Researcher: The binder covers a patch of strands, loops and helix, with acidic and aromatic side chains, on immunity protein 7 of a Micromonosporaceae polymorphic toxin system.

The target sequence is: MRVTQDGPFLVVERERFVARFPADPSSDLEQLQDQDIYVTVTGGPTYYATVMTLQAIDAALRRWTQTGEAAGGRYFWSTDLVITPRPGITAMIEAVDGLVREGEIAQACQIIPDPKGRHHAAPDSEPSPP

The starting 75-residue minibinder is: MNEFQIRRRFDSLMDALFLYYLRKKKGEDYTEEDVEEVSKEFEKMVRKGIKDYIKEHGYFSPEGIFALVLEELLK

Modelled complex:
Amino acid sequence: MRVTQDGPFLVVERERFVARFPADPSSDLEQLQDQDIYVTVTGGPTYYATVMTLQAIDAALRRWTQTGEAAGGRYFWSTDLVITPRPGITAMIEAVDGLVREGEIAQACQIIPDPKGRHHAAPDSEPSPP
Amino acid sequence: MNEFQIRRRFDSLMDALFLYYLRKKKGEDYTEEDVEEVSKEFEKMVRKGIKDYIKEHGYFSPEGIFALVLEELLK
């Protein structure tokens, strides 16, 4: 799988989408457990996905028990959540590819506004209620 | 989207942007002193970006603020 860099983003290009993720290019990408991915569908909008392993979710819940954040870890909930069985960018991109190919990404993930902040605001995107 | 997700998106974008700026300004062999120096400068840009974005748009947008800070550091 080819990974390129565009400023602060790592970029993976596929036939049906371009995925961008804010990540350290020197990190071990196949050990990633928890990653934000911005998915631009060919000819379509950009979606945001939170991609996590079950291990990352468990770690978050345990941490919240200690810190008191997020209701003290009594539950995990997230919009835009995609769970992969294995860590790493390859597994994460395969999951995104599946969502795009199956036409499911629009139901699973939110459209985000153009980073330039121009006229774009899908009715149910930014601002999101807290 | 809940506050956890908004904060996560923001932190993820800013961390990546900081690293990009740090390496651009100091190279790959930056020191801890370089990190401290650039961090102070970067924090100032982020604070400005947050204030400017909220003033113009009326809400907090991780991606919108990211775009403003990126534009500023590329000057």

Modeller: The structures and binding effects are all predictions, and experiments might show something different.

Researcher: If the starting design acquires Phe4Trp/Arg8Lys, which way does binding move?

Modeller: Upward, the predictions say, and both substitutions carry forward. On binder helix 1, Phe4 rests against target Trp64. The larger Trp4 also reaches Phe76 and Ser78 and hydrogen-bonds to the Trp77 backbone. Lys8 keeps arginine's salt bridges to target Asp34 and Asp36 and hydrogen-bonds to Thr50. Either change could account for the gain.

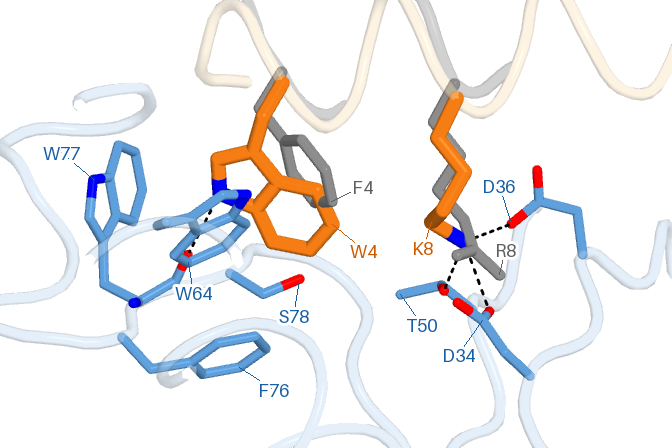
Phe4Trp/Arg8Lys, with old side chains gray, new ones orange and target residues, including Asp34, Asp36, Trp64 and Phe76, blue. Only one of the repeated predictions is pictured each time, with dashes for its possible hydrogen bonds; the text goes by what most predictions agree on, which may be fewer bonds.

Researcher: Would Gln5Leu/Leu17Ile bind any differently from the best design so far?

Modeller: Essentially no differently in the predictions, so it isn't kept. On helix 1, Leu5 trades glutamine's hydrogen bonds to target Ser78 and Thr79 for packing against Tyr48 and Thr50, perhaps an even exchange. Ile17 touches target Pro8 as leucine does.

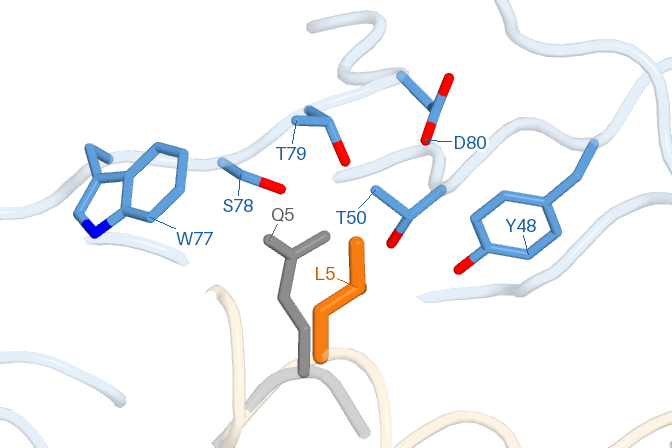
Gln5Leu beside target Tyr48, Thr50, Ser78 and Thr79.

Researcher: Does Asn2Ile/Glu63Phe weaken or strengthen binding?

Modeller: It weakens predicted binding. In the binder's opening loop, Ile2 loses asparagine's hydrogen bond to the target Trp77 backbone. On helix 3, Phe63 lies against target Tyr38, Ile112 and Pro115 but lacks glutamate's hydrogen bond to Tyr38. Extra nonpolar contact apparently fails to repay these losses.

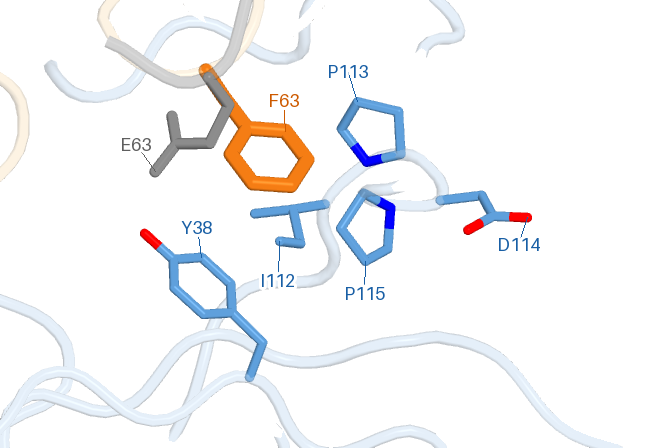
Glu63Phe beside target Tyr38, Ile112 and Pro115.

Researcher: Suppose the best design so far takes Arg9Ile/Arg23His. Where does binding go?

Modeller: Sharply downward in the predictions, and the binder shifts position. On helix 1, Ile9 still meets target Tyr48, but the shorter, mostly neutral His23 loses arginine's salt bridge to target Asp24. That is a plausible cause, though this round doesn't isolate it.

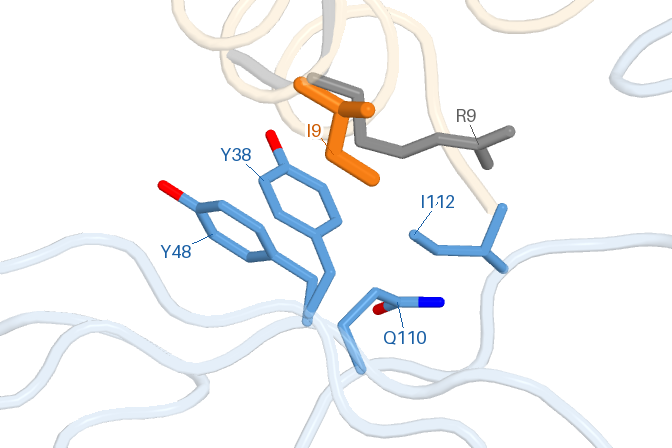
Arg9Ile near target Tyr38 and Tyr48, with the old binder laid onto the new pose.

Researcher: Would Asn2Pro/Leu73Val make a difference?

Modeller: Yes, binding is predicted to be stronger, and both join the best design so far. Pro2 gives up the hydrogen bond to target Trp77 but nestles against Trp77 and Ser78, while binder Met1 gains contact with target Thr79. Proline's rigidity may steady this loop. Position 73, on helix 3, has no lasting target contact either way, though an indirect contribution is possible.

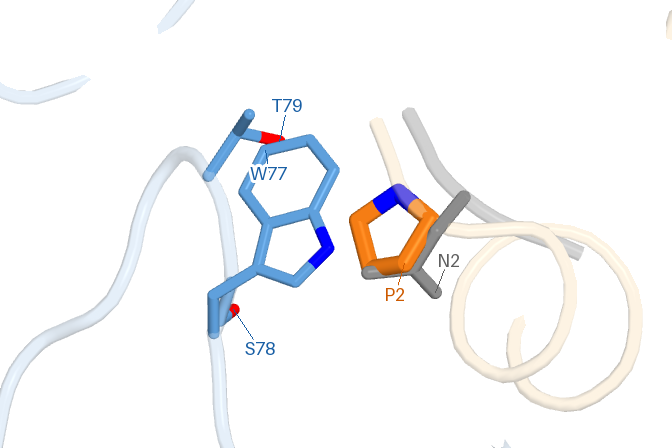
Asn2Pro beside target Trp77, Ser78 and Thr79.

Researcher: Does Leu17Tyr/Tyr53Arg strengthen binding or weaken it?

Modeller: It greatly weakens modelled binding. Tyr17 keeps leucine's contact with target Pro8, adding Phe9 and a hydrogen bond to the Pro115 backbone, yet the binder is displaced. The ring may be too bulky here. Alternatively, Arg53, away from the interface on helix 2, may disturb the binder's fold.

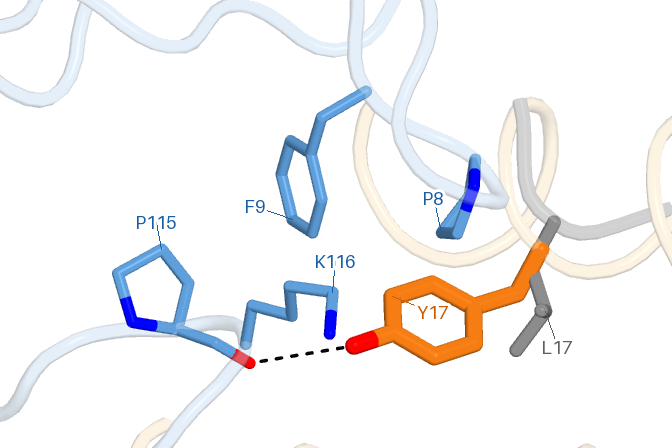
Leu17Tyr beside target Pro8, Phe9 and Pro115.

Researcher: With Lys8Val/Ser61Arg added, which direction would binding take?

Modeller: Steeply downward, by prediction, with a changed pose. Short, uncharged Val8 loses lysine's salt bridges to target Asp34 and Asp36 and its hydrogen bond to Thr50. Binder loop residue 61 goes from no steady contact to grazing target Pro113. Leaving the acidic pair without its partner probably matters most.

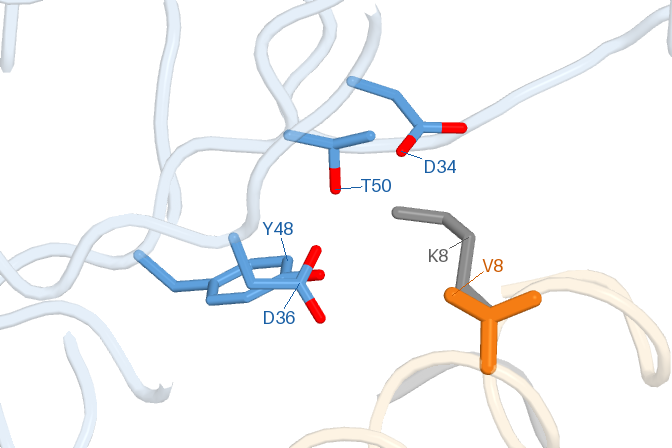
Lys8Val beside target Asp34, Asp36 and Thr50.

Researcher: Would Pro2Tyr/Tyr59Lys alter binding?

Modeller: Yes, it is expected to be weaker. Tyr2 retains target Trp77 but loses Ser78, and binder Trp4 loses its hydrogen bond to Trp77. Lys59, in a binder loop, turns a glancing contact into a salt bridge with target Asp124, seemingly too little to compensate.

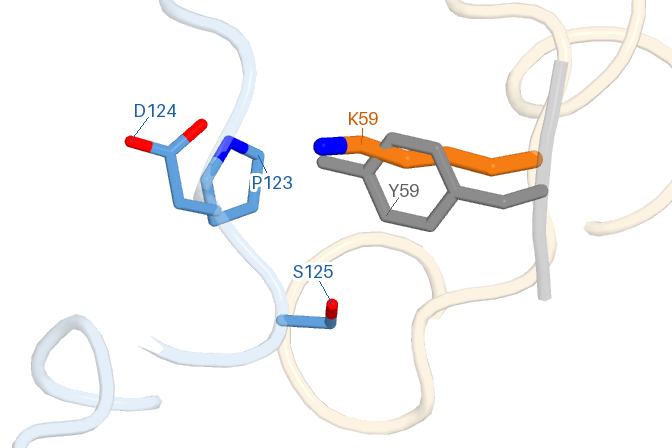
Tyr59Lys beside target Pro123, Asp124 and Ser125.

Researcher: Is binding weaker or stronger with Leu13Ile/Ala16Val?

Modeller: Much weaker, as computed. Midway along helix 1, Ile13 keeps target Pro22 but loses Phe9 and Tyr38, while Val16 adds target Ala23 to Pro8 and Pro22. The pose moves. Both new side chains branch close to the backbone, which may suit this closely packed helix poorly.

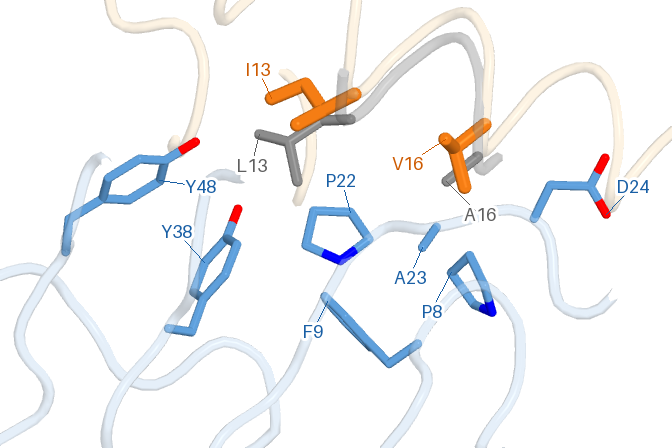
Leu13Ile/Ala16Val among target Pro8, Phe9, Pro22, Ala23 and Tyr38.

Researcher: If the best design so far acquires Trp4Leu/Leu68Val, where does binding head?

Modeller: Far downward, the predictions suggest. Leu4 touches target Trp64 and Glu69 but loses Ala70, Phe76, Ser78 and the hydrogen bond to Trp77. Val68, on helix 3, loses only a faint contact with target Arg118, so removing tryptophan's broad ring is the likelier cause.

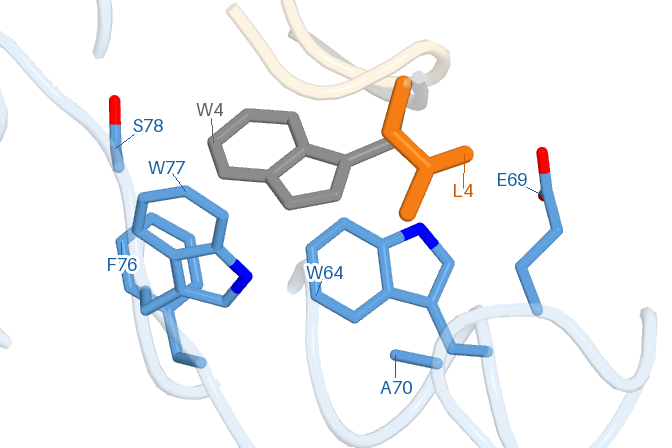
Trp4Leu among target Trp64, Glu69, Phe76 and Trp77.

Researcher: Would Met1Val/Arg23Phe bind any differently?

Modeller: Yes, far more weakly in the predictions. At the binder's tip, Val1 keeps target Thr79 but loses Tyr48. Phe23 forfeits the salt bridge to target Asp24 and finds no replacement. Both pairs that remove Arg23 fare badly, which suggests its charge matters.

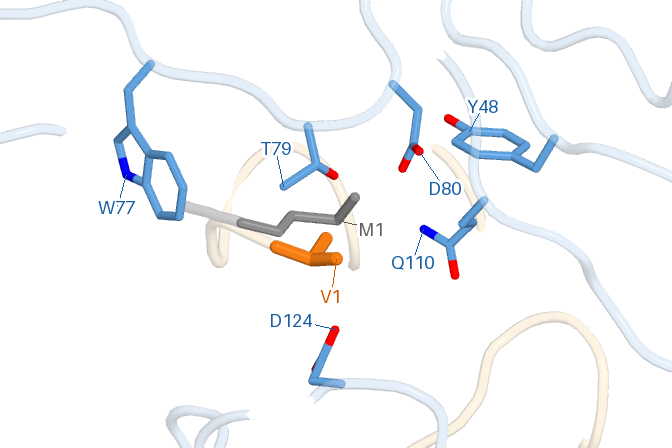
Met1Val beside target Tyr48, Trp77 and Thr79.

Researcher: Does Ser12Asn/Gly49Ala weaken or strengthen binding?

Modeller: Neither; predicted binding is steady, and the pair isn't kept. On helix 1, Ser12 only brushes target Pro22 and Asp36, whereas Asn12 hydrogen-bonds to Asp36. That bond may merely replace one with water. Position 49, on helix 2, stays off the interface.

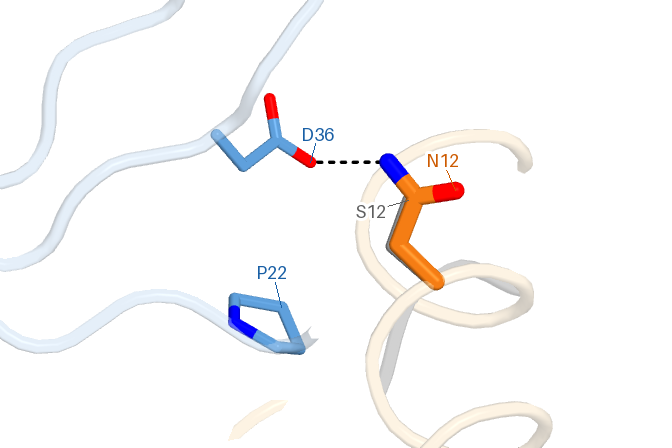
Ser12Asn beside target Pro22 and Asp36.

Researcher: Which way would Arg9Leu/Leu68Tyr move binding?

Modeller: Probably nowhere; the prediction stays flat, so neither carries forward. Leu9 preserves arginine's packing against target Tyr48 and adds Asp36, while Tyr68 loses a marginal contact with target Arg118. Binder position 9 seems to supply packing more than charge.

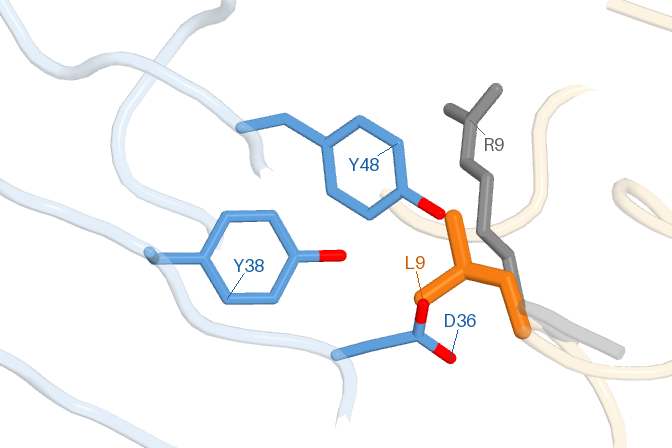
Arg9Leu beside target Asp36, Tyr38 and Tyr48.

Researcher: Would Asp15Asn/Leu74Glu change how tightly it binds?

Modeller: Not appreciably, as modelled, and the best design so far stands. Neither position 15 on helix 1 nor position 74 on helix 3 holds a target contact before or after, which fits that result.

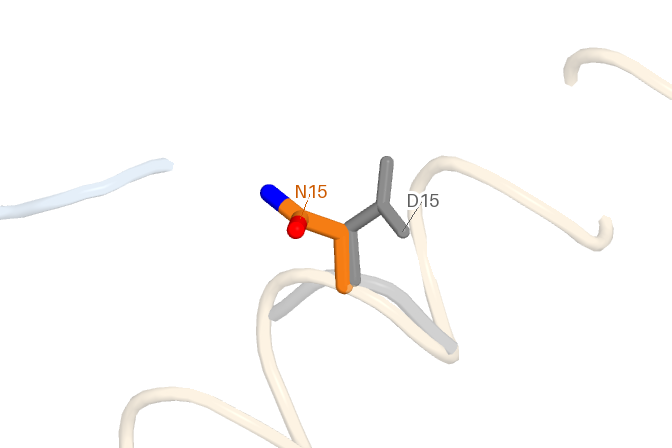
Asp15Asn, with no target residue close enough to draw.

Researcher: Does Leu13Gly/Phe66His strengthen or weaken binding?

Modeller: It weakens computed binding. Gly13 gives up leucine's packing against target Phe9, Pro22 and Tyr38. On helix 3, His66 loses phenylalanine's contacts with target Pro8, Phe9 and Pro115. Both strip cover from one nonpolar patch, so either could be responsible.

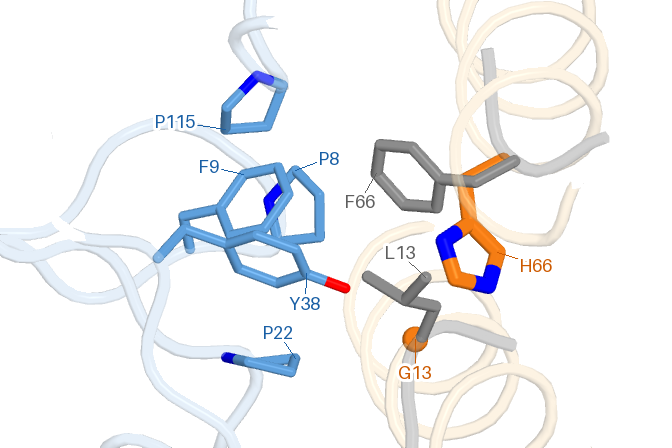
Leu13Gly/Phe66His among target Pro8, Phe9, Pro22, Tyr38 and Pro115.

Researcher: Suppose the binder takes Met1Ala/Arg9Leu. Where does binding move?

Modeller: It is predicted to stay level, and the pair isn't adopted. Ala1 keeps target Thr79 but loses Tyr48, and Leu9 again meets target Asp36 and Tyr48. Tolerance at these positions points further toward Arg23 in the earlier losses, although those rounds use different replacements at 1 and 9.

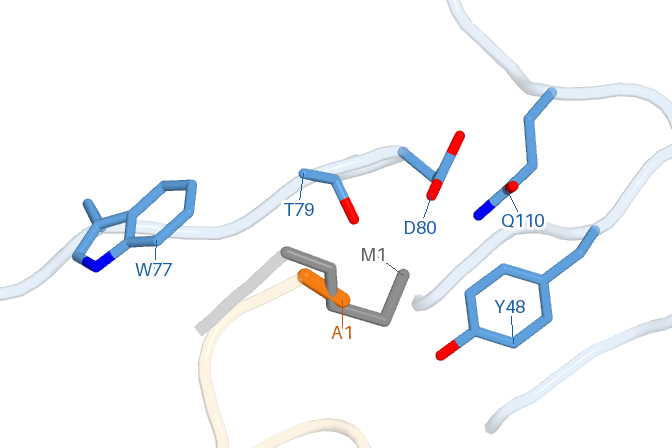
Met1Ala beside target Tyr48, Trp77 and Thr79.

Researcher: Would Glu63Lys/Leu68Phe leave binding any different?

Modeller: Yes, much weaker by prediction. Lys63 replaces a negative charge near target Asp124, which looks attractive, but loses the hydrogen bond to Tyr38 and the packing against Tyr38 and Ile112. Phe68 makes fuller contact with target Arg118. As with Glu63Phe, the missing hydrogen bond is a reasonable suspect.

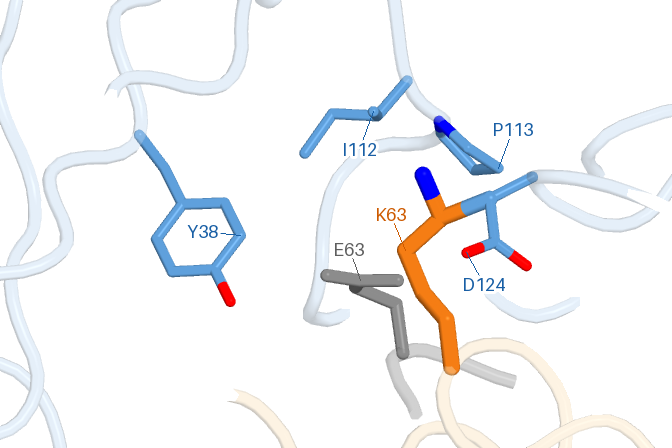
Glu63Lys beside target Tyr38, Ile112, Pro113 and Asp124.

Researcher: Does Arg7Tyr/Ala67Gln weaken or strengthen binding?

Modeller: Neither, in the predictions, so it isn't kept. On helix 1, Tyr7 loses arginine's salt bridge to target Glu69. On helix 3, Gln67 stays against target Arg118 and adds a hydrogen bond to the Gly117 backbone. The effects may cancel, or both may be small.

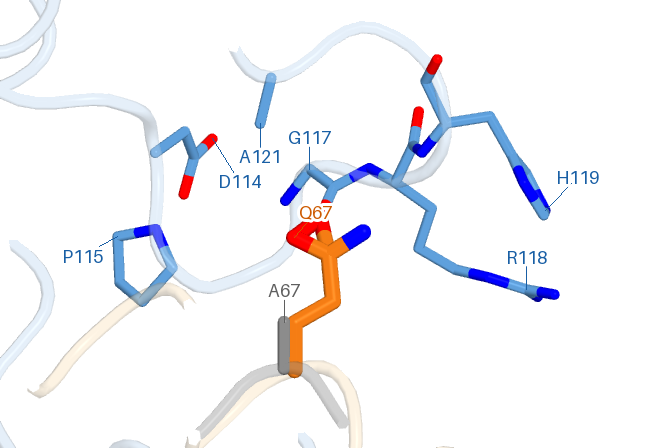
Ala67Gln beside target Gly117 and Arg118.

Researcher: Which design comes out best overall?

Modeller: The one carrying Asn2Pro/Phe4Trp/Arg8Lys/Leu73Val, which has a confidently modelled interface and is predicted to bind far better than the start.

Its sequence is: MPEWQIRKRFDSLMDALFLYYLRKKKGEDYTEEDVEEVSKEFEKMVRKGIKDYIKEHGYFSPEGIFALVLEEVLK

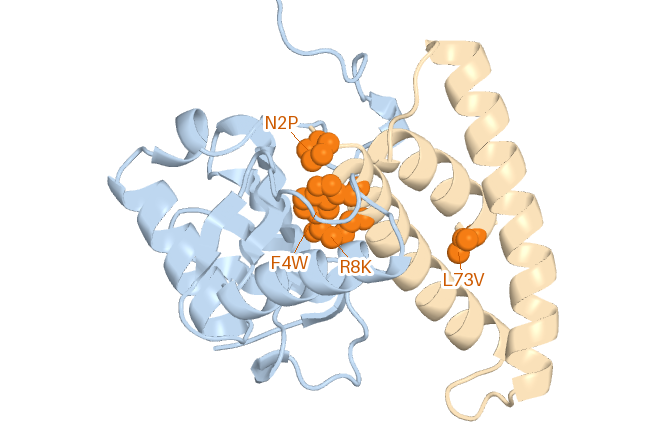
The whole final complex, with the target pale blue, the binder pale orange and side chains that differ from the start as orange spheres.

Researcher: What does this target want from a binder?

Modeller: Because the substitutions come in pairs, individual roles are inferred. On helix 1, the predictions favor tryptophan at 4 against target Trp64 and Phe76, lysine at 8 for target Asp34 and Asp36, and arginine at 23 for target Asp24. They favor binder Leu13, a small Ala16, an aliphatic residue at 17 and Phe66 over the target patch around Pro8, Phe9 and Pro22. Binder Pro2 suits the target's Trp77 loop, and binder Glu63 supplies a hydrogen bond to target Tyr38.

Binder positions 1, 5, 9 and 12 appear more forgiving. The predictions disfavor removing the positive charge at 8 or 23, shrinking Trp4, replacing Glu63 with phenylalanine or lysine, and stripping or crowding the nonpolar patch, even when a new contact appears in exchange.